An arginine stands out among the leucines, valine and alanine along one helix of the target, an Smr domain-containing protein from Lentisphaerota. The binder, a 116-residue nanobody, sits against this helix and a nearby strand. All structures and outcomes here are computed, so they express a model's expectation of binding and not a measurement.

Target sequence: MSSKKNKKVMYHYDMELDLHGCNAEDAIVLLDRTILANENSSIMVIHGKGSGILRRAVRDFLKGNRFVRDVHYGEDINIIGADGITVVYTL

Starting nanobody: EVQLVESGGGLVQPGRSLTLSCAASGFTFSGVFSGWYRQAPGKQRELVAAIYSRHTIYADSVKGRFTISRDNAKNSIYLQMNSLRPEDTALYYCAAFLPGEAEPYWGQGTQVTVSS

Predicted structure:
């Protein structure tokens, strides 16, 4: 669907979860609870770029999570904020 | 015994405001991921707003209009609903996800009807 042309894509999501500035422990608790709280939904997770520690923690947590249907990395879907964003589709 | 009791629902005109309250017993809201869901007739129940520690999250459809808050002294959470629209009409439920549990505890619900 989305073109790789030089334009920003408006991405639809049901919930925005801003983890920017959270320590990794709190961020994972919040992410876990938000996934469980939002069945059959899409969550835009904003973790930022920083040193990559929070991004890595978020993305690692999502791998193999049994309540997660699909994960799209922001840099792969040409969204504003790209590598500072991960979109989660919940079961 | 965990209990959640909602109040504050009612019939209001579009553009007006309401505040929902949820009082808990059997646990404290401090440090517990909790929030408000709503379910309109024929639709799936959806999370509207949640609070955990000092962090809040909102459904995109209510962001900027609704505010969740917690009063630890009263062991209660609140949903301030401003600029209400007919599509906000639903049964609103308080919910709490206690640590280590995948299933939340639910209140009985309080009806919000937005109609001219």
């Amino acid at each position: 669907m989305s073109s790789k042309k030089n334009k920003k894509v408006m991405y639809h999501y049901d919930m925005e979860l801003d983890l920017h500035g959270c320590n990794a422990e709190d961020a994972i608790v919040l992410l876990d609870r938000t996934i469980l709280a939002n069945e059959n939904s899409s969550i835009m997770v904003i973790h930022g770029k920083g040193s990559g520690i929070l991004r890595r923690a978020v993305r690692d947590f999502l791998k193999g999570n049994r309540f997660v249907r699909d994960v799209h990395y922001g840099e792969d879907i040409n969204i504003i904020g790209a590598d500072g964003i991960t979109v989660v589709y919940t079961l | 015994e965990v209990q959640l009791v909602e109040s504050g629902g009612g019939l209001v005109q579009p553009g007006r405001s309401l505040t929902l309250s949820c009082a808990a017993s059997g646990f404290t809201f401090s440090g517990v991921f909790s929030g408000w869901y709503r379910q309109a007739p024929g639709k799936q129940r959806e999370l509207v707003a949640a609070i955990y520690s000092r962090h809040t999250i909102y459904a995109d459809s209510v962001k900027g209009r609704f505010t969740i808050s917690r009063d630890n002294a009263k062991n209660s959470i609140y949903l301030q609903m401003n600029s209400l629209r007919p599509e906000d009409t639903a049964l609103y439920y308080c919910a709490a996800f206690l640590p280590g549990e995948a299933e939340p505890y639910w209140g009985q619900g309080t009806q919000v009807t937005v109609s001219s």

Numbering is sequential along each chain, not by an antibody scheme, and every mutation is in the binder. At the start, that target arginine, Arg33, lies against Phe33 of CDR1 and shares a backbone hydrogen bond with Glu101 of CDR3. CDR2 covers target Met15, Val29 and Leu30, while the framework adds a salt bridge from Lys63 to target Glu16.

## Candidate 1

His55Tyr, in CDR2, is predicted to boost binding. The histidine touches only target Leu30, whereas the tyrosine also meets Cys22 and Asp26, probably because its longer side chain spans more of the surface. Binder Phe33 loses contact with target Thr34, and binder Asp60 loses its backbone hydrogen bond to target Asp14, but this candidate still becomes the working design.

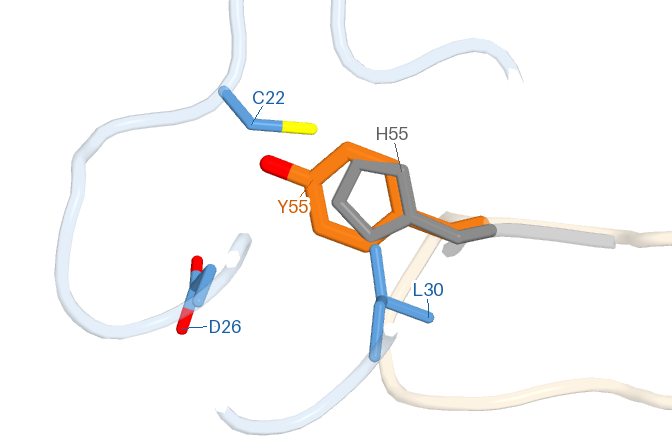
His55Tyr, with the old side chain in gray, the new one in orange, and target Cys22, Asp26 and Leu30 in blue. Throughout, dashed lines are the polar contacts of just the one model drawn; the text goes by what most predictions agree on, which may be fewer bonds.

## Candidate 2

Tyr52Trp, Arg54Lys and Ile57Asn together score far below the working design. Beforehand, Tyr52 rests on target Val29 and Leu30, Arg54 grazes Gly21, and Ile57 lies against Met15 and Thr34. The mutant cannot be placed reliably, so its contacts are unknown. A polar amide may suit the methionine poorly, though the three mutations are not separated here.

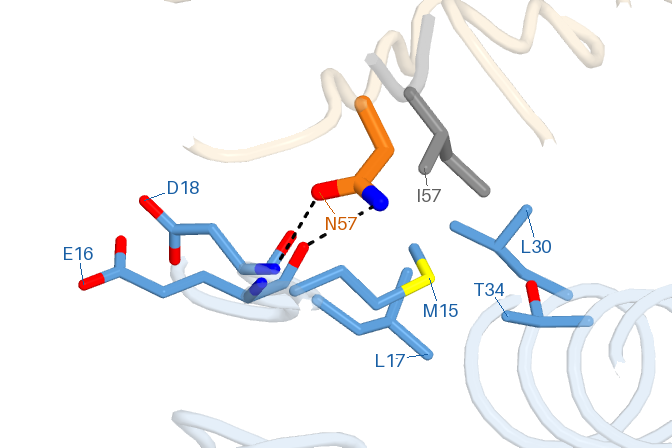
Ile57Asn near target Met15, Leu17 and Thr34.

## Candidate 3

Ile57Tyr alone ranks far lower. The isoleucine fits against target Met15 and Thr34, but with tyrosine no dependable arrangement of the complex emerges. The space may be too tight for a long, rigid aromatic side chain.

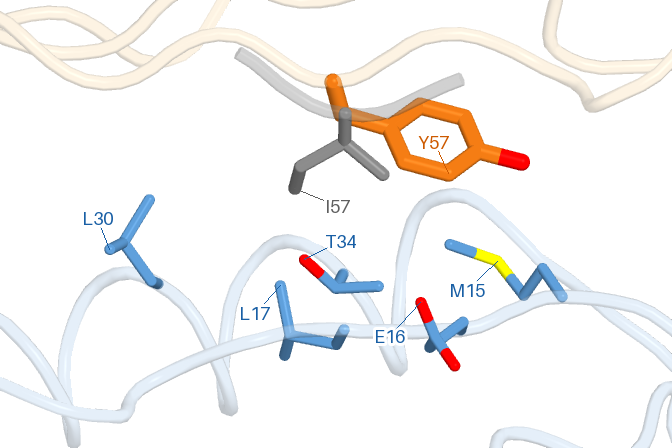
Ile57Tyr beside target Met15, Leu17 and Thr34.

## Candidate 4

Glu101Trp, in CDR3, underperforms in silico. The hydrogen bond to target Arg33 survives, as a backbone interaction can, so the contacts do not explain the drop. One possibility is that the glutamate's negative charge helps near the arginine.

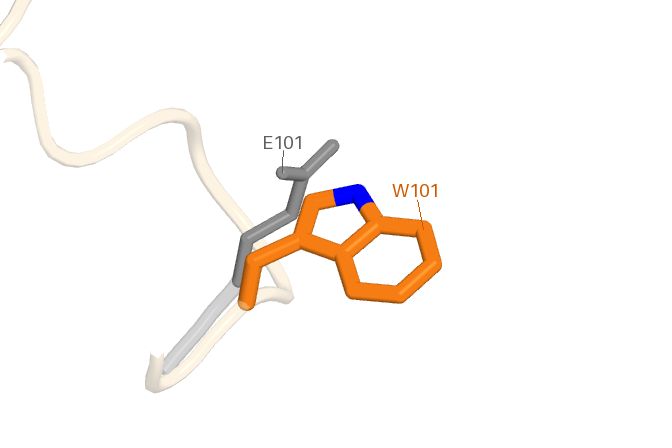
Glu101Trp, with no target residue close enough to draw.

## Candidate 5

With Ala102Leu, the nanobody is predicted to bind better. Alanine reaches only target Leu36, while leucine extends to Phe67 as well, plausibly burying more of this hydrophobic patch. The backbone hydrogen bond between binder Asp60 and target Asp14 also returns. Leu102 joins Tyr55 in the working design.

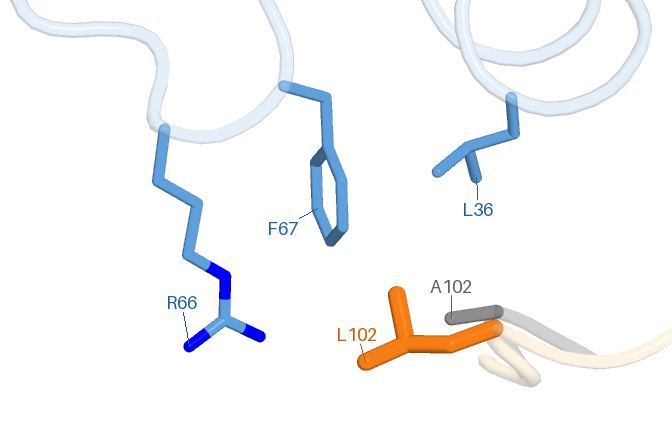
Ala102Leu with target Leu36, Arg66 and Phe67.

## Candidate 6

Leu102Gly is predicted to diminish binding sharply. With no side chain, the position gives up both target Leu36 and Phe67. The losses spread: binder Phe33 leaves target Ala37, binder Phe97 leaves Leu36, and Tyr55 drops a hydrogen bond that it makes to target Asp26 in the working design. Glycine's flexibility may loosen CDR3 and unsettle the wider fit.

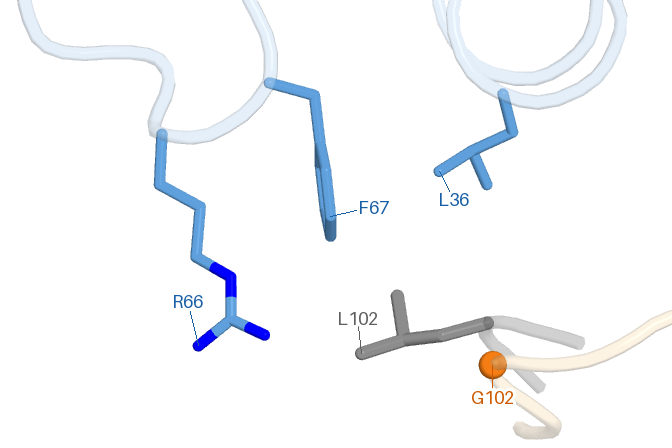
Leu102Gly with target Leu36, Arg66 and Phe67.

## Candidate 7

The combination of Tyr55Phe, Ile57Thr and Phe97Leu ranks much lower. Phe55 keeps target Cys22 and Leu30 but lacks the hydroxyl that bonds to Asp26. Thr57 stays on target Met15 and trades Thr34 for a hydrogen bond to the Glu16 backbone. Leu97 keeps target Leu36 and exchanges Ala37 for Arg33, while binder Phe33 regains Thr34. The new contacts apparently do not make up for the old, although no single mutation can be blamed.

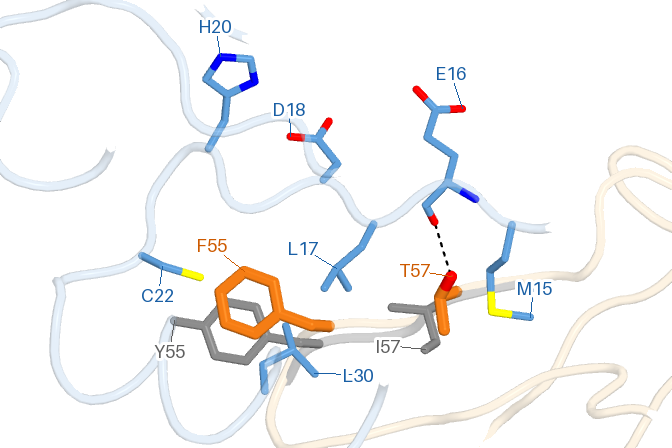
Tyr55Phe and Ile57Thr near target Met15, Glu16, Cys22 and Leu30.

## Candidate 8

A candidate carrying Tyr58Phe, Leu98Gln and Glu101Tyr underperforms heavily in silico. In the working design, Tyr58 only brushes target Met15 and Glu16, Leu98 skims target Arg33, and Glu101 has its backbone hydrogen bond to that arginine. No trustworthy complex is available for comparison. Replacing the glutamate may contribute, as it does in candidate 4.

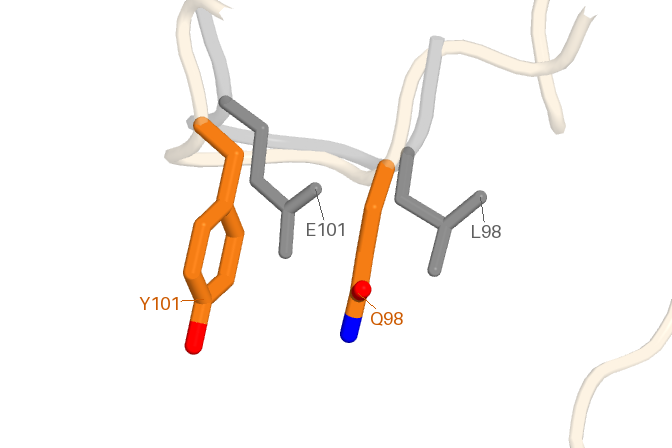
Glu101Tyr and Leu98Gln, with no target residue near enough to show.

## Candidate 9

Ile57Arg, Ala59His and Leu98Asp score far below the working design. Ile57 normally sits on target Met15 and Thr34, Ala59 lightly meets Asp14 and Met15, and Leu98 just reaches Arg33. The mutant's position on the target is uncertain. Two hydrophobic side chains become charged and a small one grows, and any of these changes could be costly at a close interface.

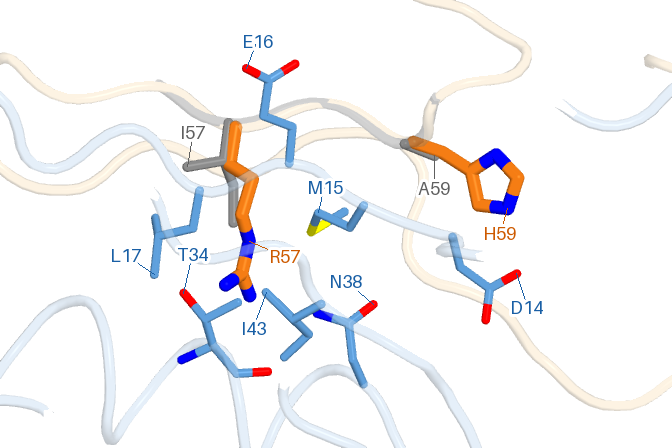
Ile57Arg and Ala59His laid onto the working design's pose, near target Asp14, Met15 and Thr34.

## Candidate 10

With Phe33Leu, Arg54Glu and Leu102Phe, the nanobody is predicted to bind much worse. Binder Phe33 ordinarily covers target Arg33 and Ala37, Leu102 covers Leu36 and Phe67, and Arg54 has no lasting partner. The model finds no convincing fit for the mutant. Reshaping two packing residues at once is a plausible cause, but the charge reversal cannot be excluded.

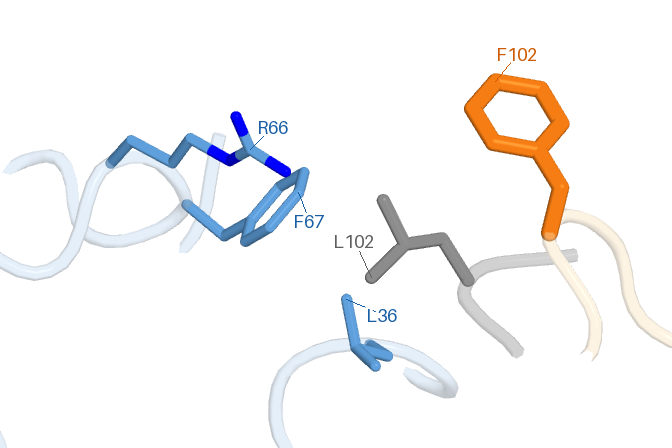
Leu102Phe laid onto the working design's pose, beside target Leu36, Arg66 and Phe67.

## Candidate 11

Tyr52Trp by itself ranks about level with the working design. The larger ring keeps target Val29 and Leu30 and adds Asp26, without evident benefit, so Tyr52 stays. This tolerance suggests that the drop in candidate 2 comes from its other mutations or from their combination.

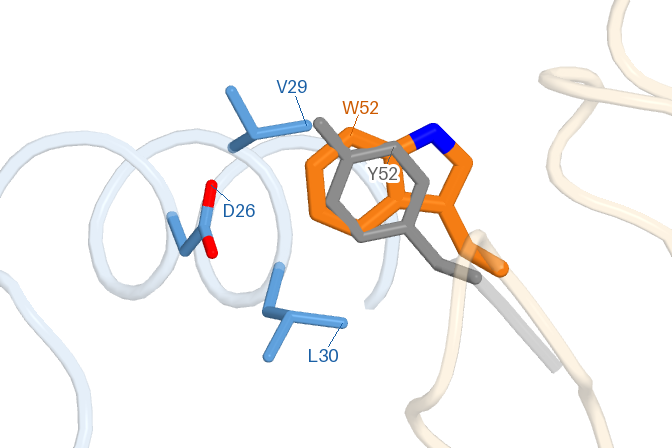
Tyr52Trp against target Asp26, Val29 and Leu30.

## Candidate 12

Gly100Trp is predicted to diminish binding greatly. Both residues make only glancing contact with target Arg33, so the interface offers no explanation. CDR3 may need a backbone shape here that glycine adopts more easily.

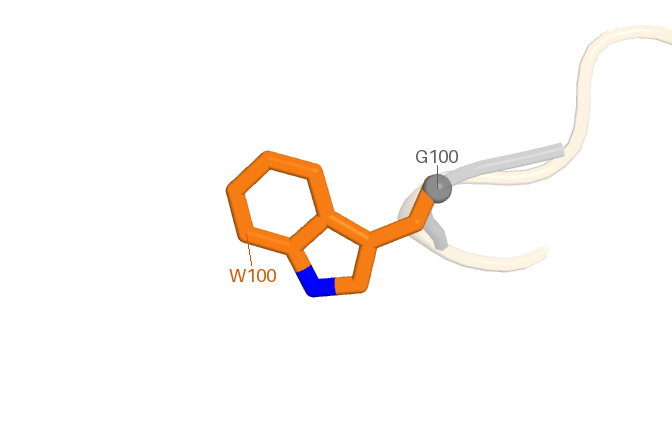
Gly100Trp, with no target residue within drawing range.

## Candidate 13

Together, Tyr52Asn, Tyr55Phe and Glu101Lys rank far lower. They remove the ring over target Val29 and Leu30, delete the hydroxyl that bonds to Asp26, and put a positive charge at a position next to Arg33. Each could hurt, but the modelled complex is too uncertain to show what replaces those contacts.

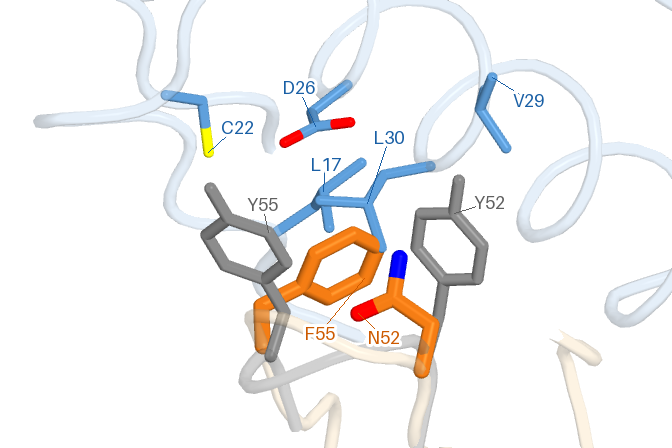
Tyr55Phe and Tyr52Asn laid onto the working design's pose, with target Cys22, Asp26, Val29 and Leu30.

## Candidate 14

The set of Arg54Thr, Tyr55Phe and Leu102Ala scores below the working design. Position 54 has no consistent contact before or after. Phe55 retains target Cys22 and Leu30 but loses Asp26, and Ala102 retains target Leu36 but loses Phe67. Candidate 5 suggests that the return to alanine accounts for at least part of the decline, leaving the hydroxyl's share unresolved.

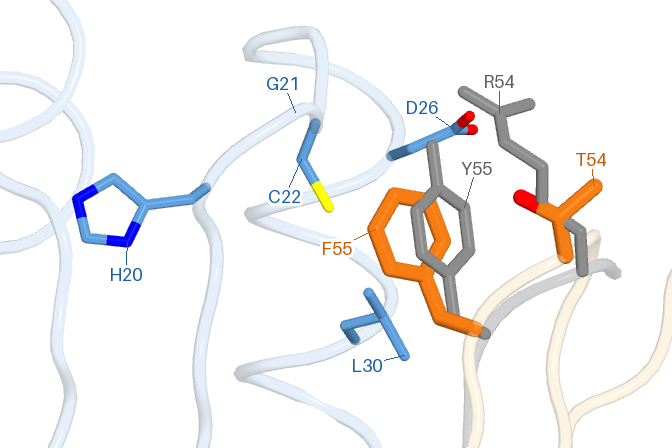
Tyr55Phe and Arg54Thr near target Gly21, Cys22, Asp26 and Leu30.

## Candidate 15

A candidate carrying Ser53Arg, Ile57Leu and Leu102Ile outperforms the working design in silico. Ser53 has no stable partner, whereas the long, positively charged arginine forms a salt bridge with target Asp26. The other two mutations preserve size and hydrophobicity: Leu57 keeps target Met15 but loses Thr34, and Ile102 keeps Phe67 but loses Leu36. The salt bridge is a plausible contributor, but none of the mutations is tested alone. All three enter the working design.

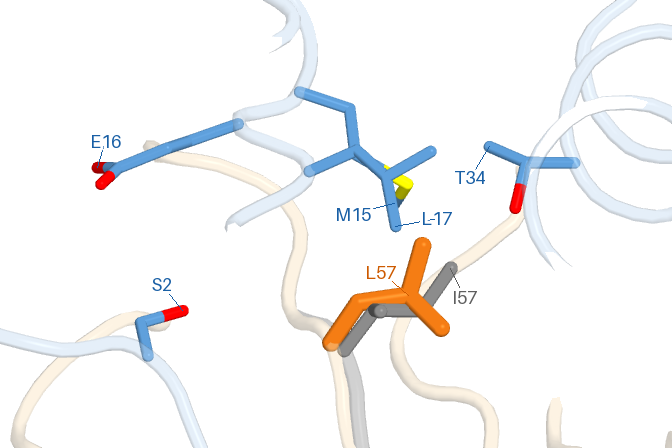
Ile57Leu beside target Met15, Glu16, Leu17 and Thr34.

## Candidate 16

Tyr52His is predicted to bind far worse. Histidine still touches target Val29 and Leu30, though a backbone hydrogen bond between the working design's Leu98 and target Arg33 disappears. Since tryptophan is tolerated in candidate 11, this nonpolar patch seems to prefer a large, hydrophobic ring to a smaller, more polar one.

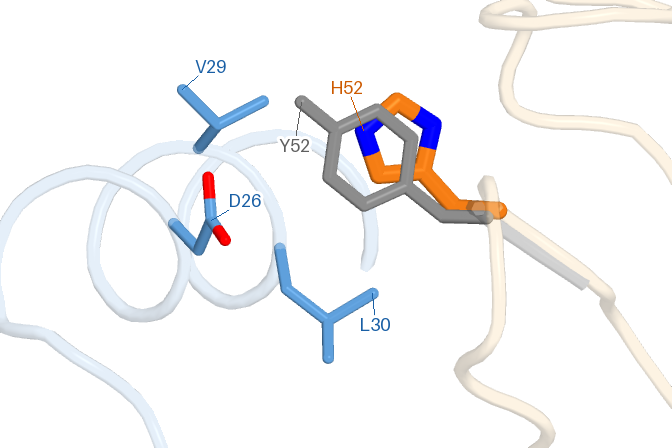
Tyr52His against target Asp26, Val29 and Leu30.

## Candidate 17

Tyr58Trp leaves predicted binding essentially unchanged. Either ring only grazes target Met15 and Glu16, so the extra bulk probably finds nothing to cover. Tyr58 is retained.

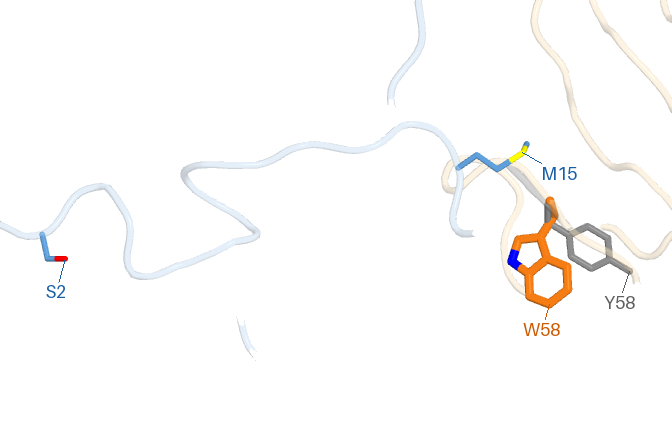
Tyr58Trp near target Ser2 and Met15.

## The resulting design

Candidate 15 is the best overall, differing from the start by Ser53Arg, His55Tyr, Ile57Leu and Ala102Ile. It ranks far higher than the starting nanobody, and its interface is predicted with moderate confidence.

Final sequence: EVQLVESGGGLVQPGRSLTLSCAASGFTFSGVFSGWYRQAPGKQRELVAAIYRRYTLYADSVKGRFTISRDNAKNSIYLQMNSLRPEDTALYYCAAFLPGEIEPYWGQGTQVTVSS

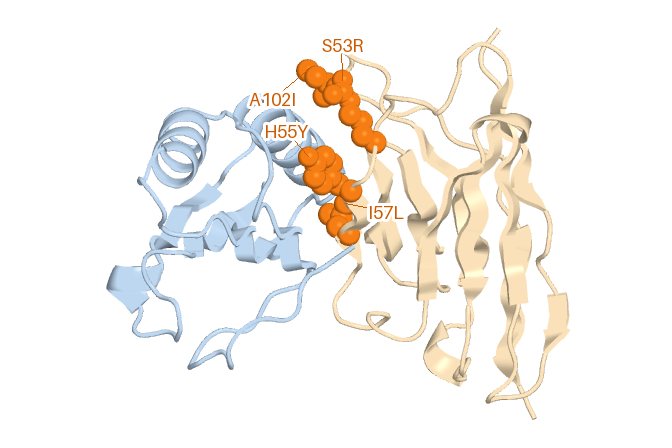
The whole final complex, with the target in pale blue, the binder in pale orange, and side chains that differ from the start as orange spheres.

## What this target wants

The predictions favor hydrophobic coverage of the target helix, with polar partners for its Asp26. In CDR2, that means a large aromatic residue at 52 over target Val29 and Leu30, and a tyrosine at 55 that spans Cys22 and Leu30 and hydrogen bonds to Asp26. Arginine at 53 pairs with the same aspartate, though its support comes from a combined change. Medium-sized aliphatic side chains, leucine or isoleucine, suit binder position 57 against target Met15 and position 102 against Phe67.

The favored design also keeps binder Phe33 and Phe97 on the helix, and backbone hydrogen bonds from Leu98 and Glu101 to target Arg33. Framework residues Tyr37, Leu47, Asp60 and Lys63 complete the interface, but their preferences are untested.

The predictions disfavor histidine at binder position 52, tyrosine at 57, tryptophan at 100 or 101, and shrinking 102 to alanine or glycine. Polar or charged residues at 57 also fare poorly, although they appear only alongside other mutations. Enlarging 52 or 58 to tryptophan brings no predicted gain.